# Nanobody mutations against a bacterial XRE family transcriptional regulator

Target, an XRE family transcriptional regulator: MNILEVFWTNVHYQAEEKGVTFTALMGGNTTGAKNKTANITLKKVQEIAEILGIDDYASLFEQVEEETWMN

Starting nanobody (VHH): EVQLVESGGGLVQPGGSLRLSCAASGFTFSFYNMAWYRQAPGKGRELVAGISDNGKADYADSVKGRFTISRDNAKNTLYLQMNSLRPEDTAVYYCAARLARPRSAPPPPDYWGQGTLVTVSS

Predicted complex (target, then binder):
Amino acid sequence: MNILEVFWTNVHYQAEEKGVTFTALMGGNTTGAKNKTANITLKKVQEIAEILGIDDYASLFEQVEEETWMN
Amino acid sequence: EVQLVESGGGLVQPGGSLRLSCAASGFTFSFYNMAWYRQAPGKGRELVAGISDNGKADYADSVKGRFTISRDNAKNTLYLQMNSLRPEDTAVYYCAARLARPRSAPPPPDYWGQGTLVTVSS
Repeated sequence: MNILEVFWTNVHYQAEEKGVTFTALMGGNTTGAKNKTANITLKKVQEIAEILGIDDYASLFEQVEEETWMN
Repeated sequence: EVQLVESGGGLVQPGGSLRLSCAASGFTFSFYNMAWYRQAPGKGRELVAGISDNGKADYADSVKGRFTISRDNAKNTLYLQMNSLRPEDTAVYYCAARLARPRSAPPPPDYWGQGTLVTVSS
């Protein structure tokens, strides 16, 4: 996974767990964030972290292995 | 309310084909890893095929080369194309969804469908 895919996967997880909409995070254009393709500035990363109540920004870049359903 | 509704099951002869569909609603489909499970009479539920939220597919050894899992995020639908069907493929097939997570501990699925029966009989 590239860094944008890692970031957006972590945001997807946090937003679902906390009941936060992507409209609340992004405003009117959420397609690229939902598809994990949107480029993002470090300022926007900070804003998203604040909305999600995350103090440790590094947690939004936690390594994600592509999940396999097999053992 | 989350719903997963399977369809496309039926009776088919060995060597035949079926295409299963799973219509999803009530959650953000593109955020979820999706899978097909099956349960034969008297047996436990087993994983058949999975597809990540990014579209990466994985298969049980018993179905590799015969079954193809796919998803259409625009239609909120998961598919299973089953070819070269064998009597041992007879089972109830279940659609399952699991939220994509940053860590890869494989928890149970978050949501299950009701199942669709596939009978392969000579």

The site on the target combines helical residues, including Thr9, His12, Tyr13, Glu16 and Lys34, with loop residues Met1, Lys36 and the acidic tail from Glu62 to Asn71. Numbering is sequential along each chain, with no antibody scheme. All structures and outcomes here are model predictions, untested by experiment.

## Step 1: S52N

With S52N applied, predicted binding is greatly enhanced. The starting nanobody cannot be placed reliably on the target, whereas the mutant docks with Asn52 of CDR2 against target Thr68. The longer amide may suit this polar tail, though one contact hardly explains so large a change. S52N is carried forward.

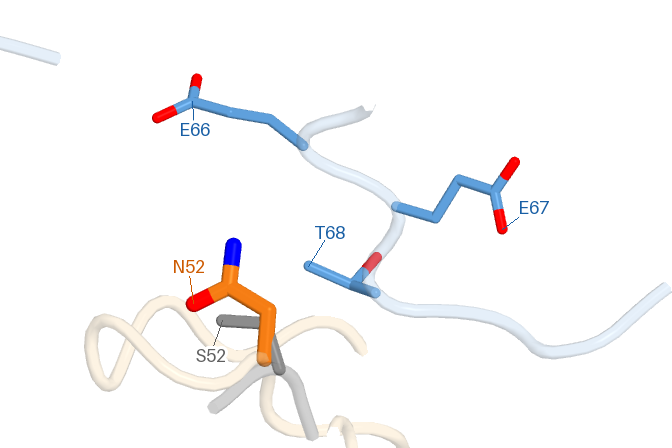
S52N with target Glu66, Glu67 and Thr68, showing the old side chain in gray, the new one in orange and target residues in blue. Each close-up shows one of several predicted models, with close polar atoms joined by dashes; the text counts only contacts that most of the models share.

## Step 2: R98T

Modelling places R98T far below the best design so far. Arg98 in CDR3 forms a salt bridge with target Glu67, and with threonine there is no longer a credible complex. The short, neutral side chain probably lacks the reach and charge to hold the tail. Arg98 stays.

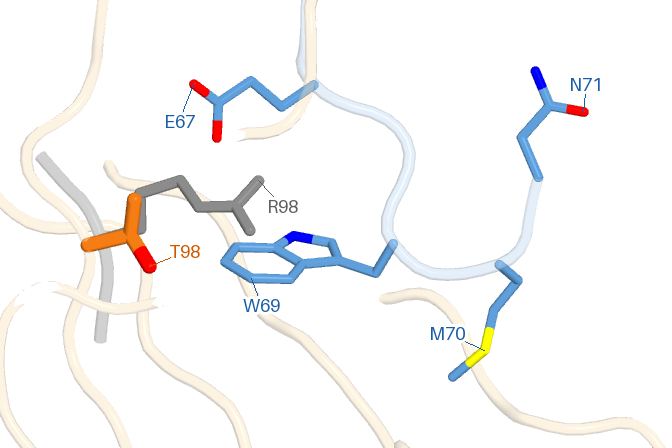
R98T with target Glu67, Trp69, Met70 and Asn71.

## Step 3: G50H and A100F

For G50H with A100F, the predicted call is no real change. Both original residues only graze the target. His50 in CDR2 now rests on target Trp69, and Phe100 in CDR3 on target Met1, Thr9 and Val64. The pose shifts, adding hydrogen bonds to target Met70 and Asn71 but costing CDR2 contacts with target Lys36 and Thr68. Gains and losses seem to cancel, and neither mutation is kept.

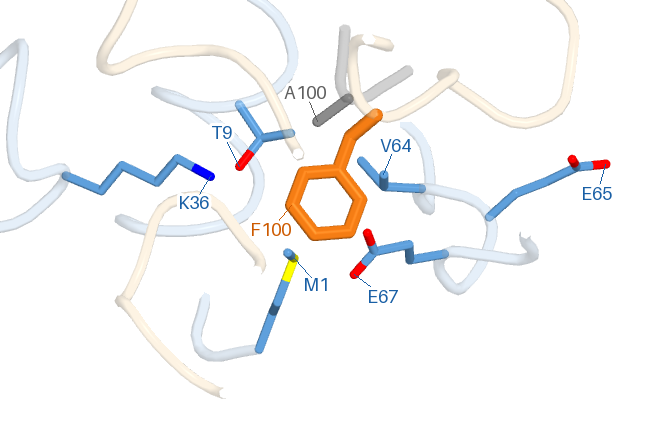
A100F with target Met1, Thr9 and Val64.

## Step 4: S104Y

With S104Y applied, binding is expected to weaken. Ser104 in CDR3 hydrogen-bonds to target Glu62 through both backbone and side chain. Tyrosine bonds to target Glu65 and Asn71 instead, and binder Arg103 loses its salt bridge to that Glu65. The ring is probably too large for serine's close fit, so Ser104 remains.

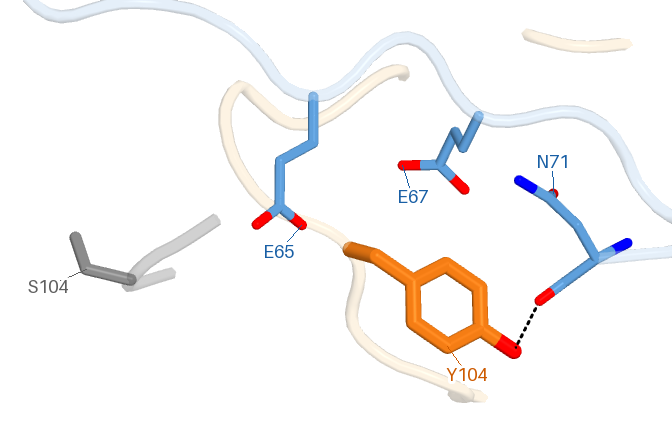
S104Y with target Glu65, Glu67 and Asn71, the old binder laid onto the new pose.

## Step 5: D53F and D110I

The prediction puts D53F with D110I above the best design so far. In CDR2, Phe53 trades a salt bridge with target Lys36 for packing against that lysine, Met1, Thr9 and Val64. In CDR3, Asp110 has no lasting partner, while Ile110 meets target Trp69. Binder Phe31 also gains target Trp8 and Thr9. Covering nonpolar surface plausibly outweighs the lost polar bonds, but neither mutation can be credited alone. Both are kept.

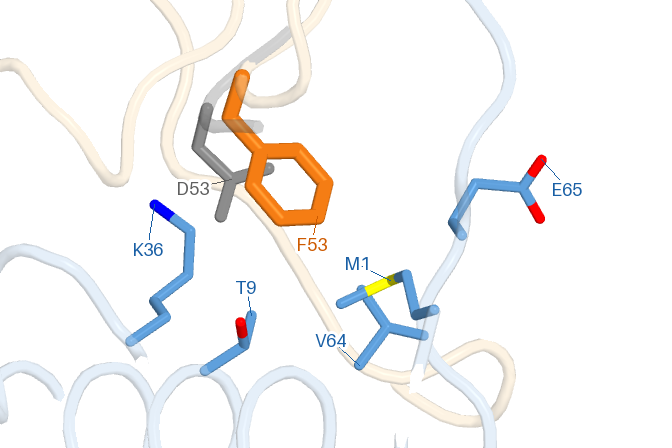
D53F with target Met1, Thr9, Lys36 and Val64.

## Step 6: R103Y and I110F

For R103Y with I110F, both in CDR3, the predicted call is reduced binding. Tyr103 preserves the backbone pairing with target Gln63 but loses arginine's additional hydrogen bond to it. Phe110 lies against target Trp69, as isoleucine does. Either the missing bond or the extra bulk could be responsible, and both mutations are dropped.

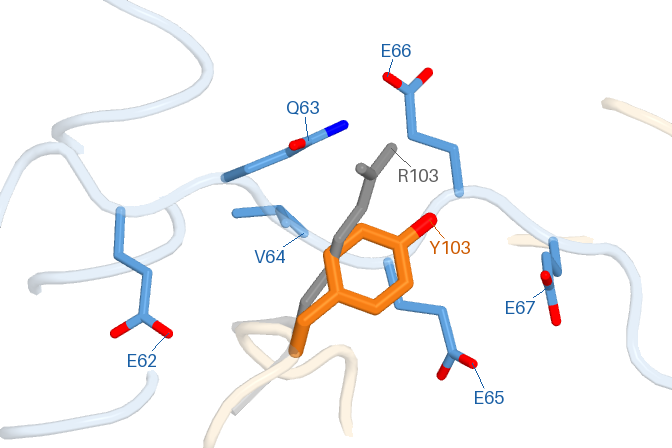
R103Y with target Gln63, Val64 and Glu65.

## Step 7: M34T

With M34T applied, modelled binding is about the same. Either side chain at this CDR1 position only brushes target Trp69, which may be why the swap matters little, even though binder Arg103 loses a hydrogen bond to target Gln63. Met34 is retained.

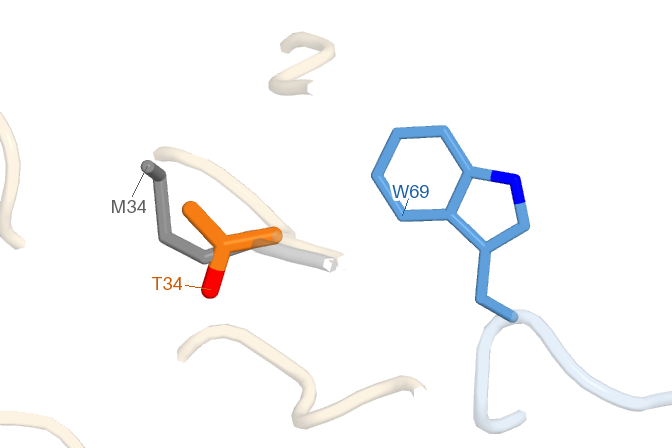
M34T with target Trp69.

## Step 8: D58H

Modelling places D58H level with the best design so far. Aspartate and histidine at this CDR2 position both lean on target Thr68, suggesting that the contact does not need a negative charge. The mutation is not adopted.

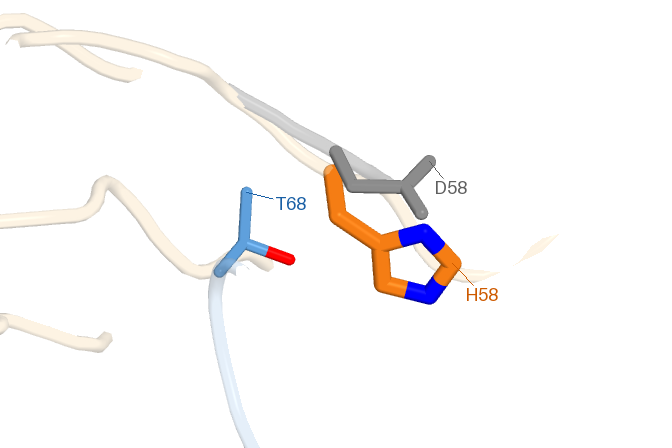
D58H with target Thr68.

## Step 9: T28I

For T28I, the predicted call is enhanced binding. Thr28 in CDR1 sits against target Lys34; isoleucine keeps that contact and also reaches target His12. Still branched but larger and nonpolar, it probably covers this helical surface better. T28I is carried forward.

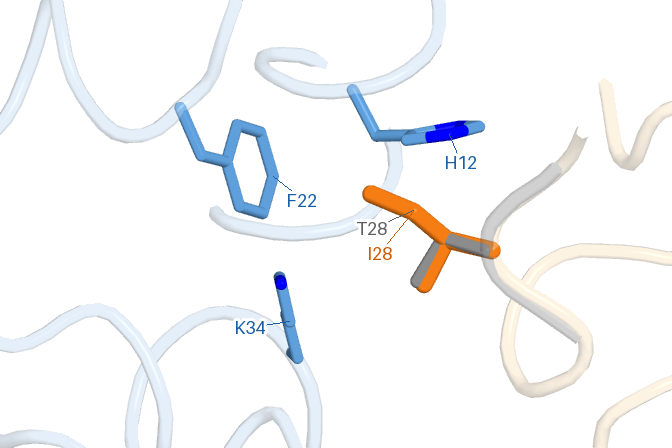
T28I with target His12, Phe22 and Lys34.

## Step 10: N52R

With N52R applied, predicted binding is reduced. Asn52 in CDR2 now hydrogen-bonds to the backbone of target Glu66, and arginine replaces this with a salt bridge to the same residue. Meanwhile binder Tyr37 loses its hydrogen bond to target Trp69, and binder Phe53 leaves target Thr9. Accommodating the long side chain seems to cost more than the charge pair returns. Asn52 stays.

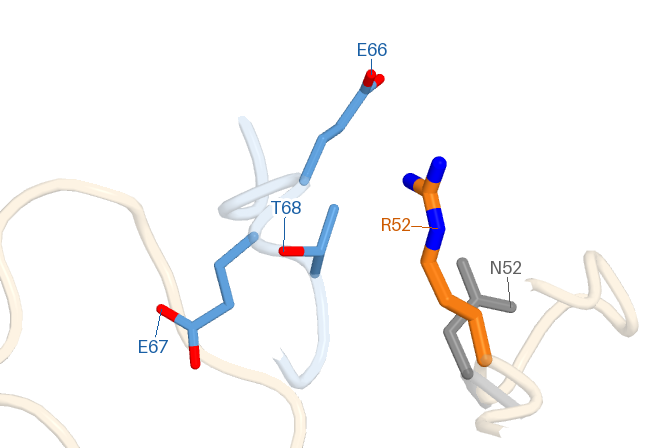
N52R with target Glu66, Glu67 and Thr68.

## Step 11: F53Y

The prediction puts F53Y far below the best design so far. The CDR2 ring holds on to target Met1 and Val64 but loses Thr9 and Lys36, and the bond from binder Tyr37 to target Trp69 disappears. The added hydroxyl likely fits poorly in this largely nonpolar contact. Phe53 is retained.

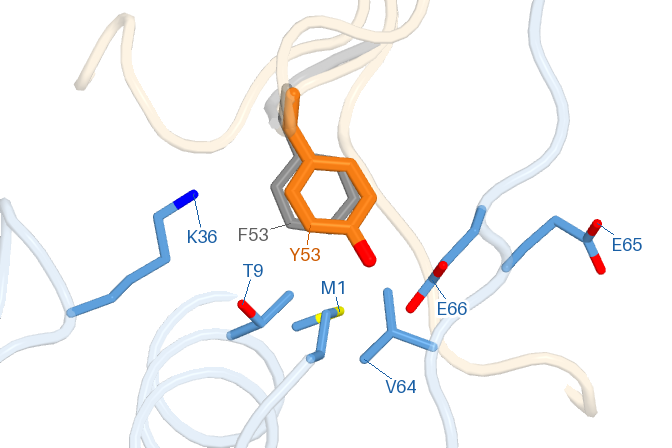
F53Y with target Met1, Thr9, Lys36 and Val64.

## Step 12: Y32L and P102D

For Y32L with P102D, the predicted call is greatly reduced binding. Tyr32 in CDR1 skims target His12 and Glu16, while leucine makes no consistent contact. Pro102 in CDR3 lies against target Tyr13 and Glu62; aspartate keeps only Glu62, and binder Ser104 loses both bonds to that residue. Repulsion between the carboxylates is plausible, though the two mutations' effects are not separated here. Neither is kept.

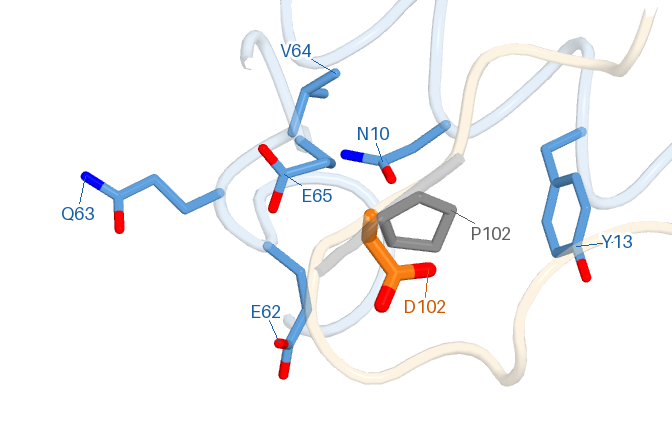
P102D with target Tyr13 and Glu62.

## Step 13: S30L

With S30L applied, binding is expected to fall. Ser30 in CDR1 hydrogen-bonds to the backbone of target Lys34. Leucine exchanges this for packing against target Asn35 and Lys36, while binder Ile28 and Phe53 lose target His12 and Thr9, respectively. The small hydroxyl may help seat the loop, and Ser30 remains.

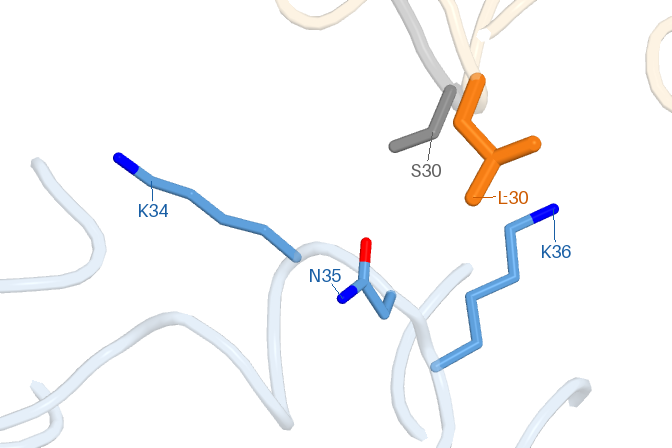
S30L with target Lys34, Asn35 and Lys36.

## Step 14: L99P

Modelling places L99P above the best design so far. Leu99 in CDR3 presses against target Tyr13 and Glu16, whereas proline makes only glancing contact with target His12 and Glu16. However, binder Tyr32 now settles against those two and hydrogen-bonds to Glu16. Proline may make room for the tyrosine or stiffen the loop. L99P is carried forward.

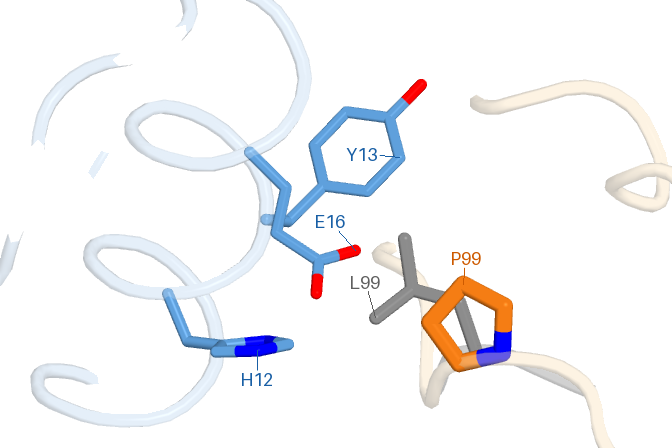
L99P with target His12, Tyr13 and Glu16.

## Step 15: A97K

For A97K, the predicted call is much weaker binding. Ala97 at the base of CDR3 hardly meets target Trp69, yet lysine leaves the nanobody without a reliable placement. The contacts do not explain this; a long, charged side chain may disturb the loop's base. Ala97 stays.

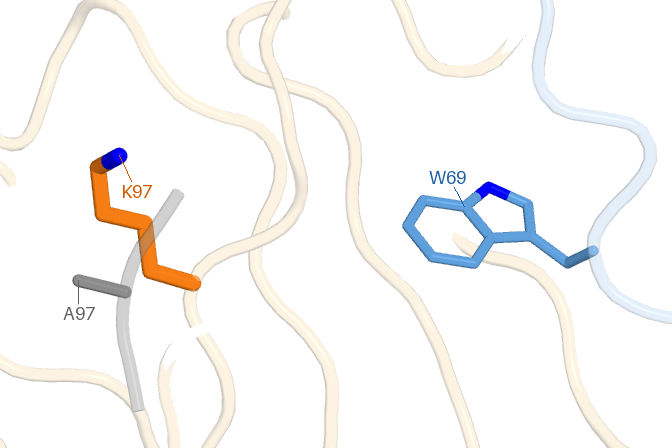
A97K with target Trp69.

## Step 16: Y32L

With Y32L applied alone, predicted binding is reduced. Tyr32 in CDR1 covers target His12 and hydrogen-bonds to target Glu16, and leucine sustains neither contact, presumably for want of the ring and hydroxyl. Because the binder now carries Pro99, this does not settle the mutation's share in step 12. Tyr32 is retained.

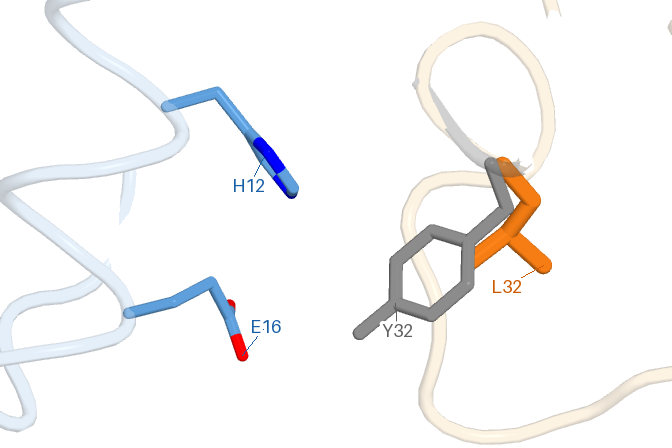
Y32L with target His12 and Glu16.

## The design with T28I, S52N, D53F, L99P and D110I

The best design overall comes from step 14. It has a confidently modelled interface and is predicted to bind far better than the start.

Final sequence: EVQLVESGGGLVQPGGSLRLSCAASGFIFSFYNMAWYRQAPGKGRELVAGINFNGKADYADSVKGRFTISRDNAKNTLYLQMNSLRPEDTAVYYCAARPARPRSAPPPPIYWGQGTLVTVSS

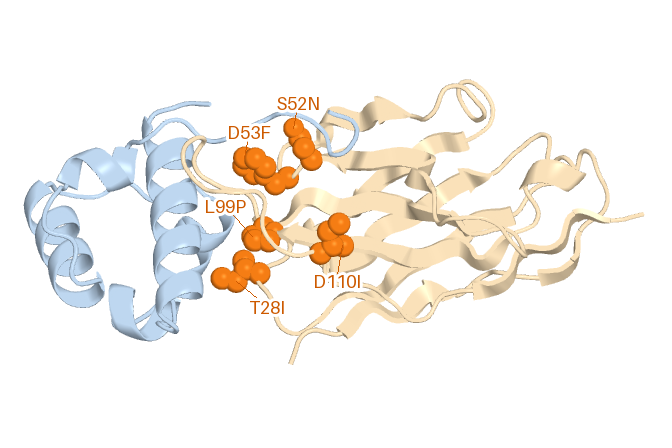
The final complex, with the target in pale blue, the binder in pale orange and side chains that differ from the start as orange spheres.

## What this target wants from a binder

Around the target's helices, the predictions favor nonpolar packing by binder Ile28, Phe31 and Phe53. They also favor hydrogen bonds from a small Ser30 and an aromatic Tyr32, the latter apparently helped by a compact Pro99.

Along the target's acidic tail, they favor well-placed hydrogen bonds from binder Asn52, Arg103 and Ser104, with binder Pro102 against target Tyr13 and Glu62. Target Trp69 is surrounded by binder residues including aromatic Tyr37, aliphatic Leu47 and Ile110, and the long side chain of Arg98.

The predictions disfavor bulky replacements for binder Ser30, Asn52, Ala97 and Ser104, a hydroxyl on Phe53, shorter side chains at 32 and 98, and possibly an acid at 102. They reward a new contact, even a salt bridge to the acidic tail, only when it outweighs what it displaces.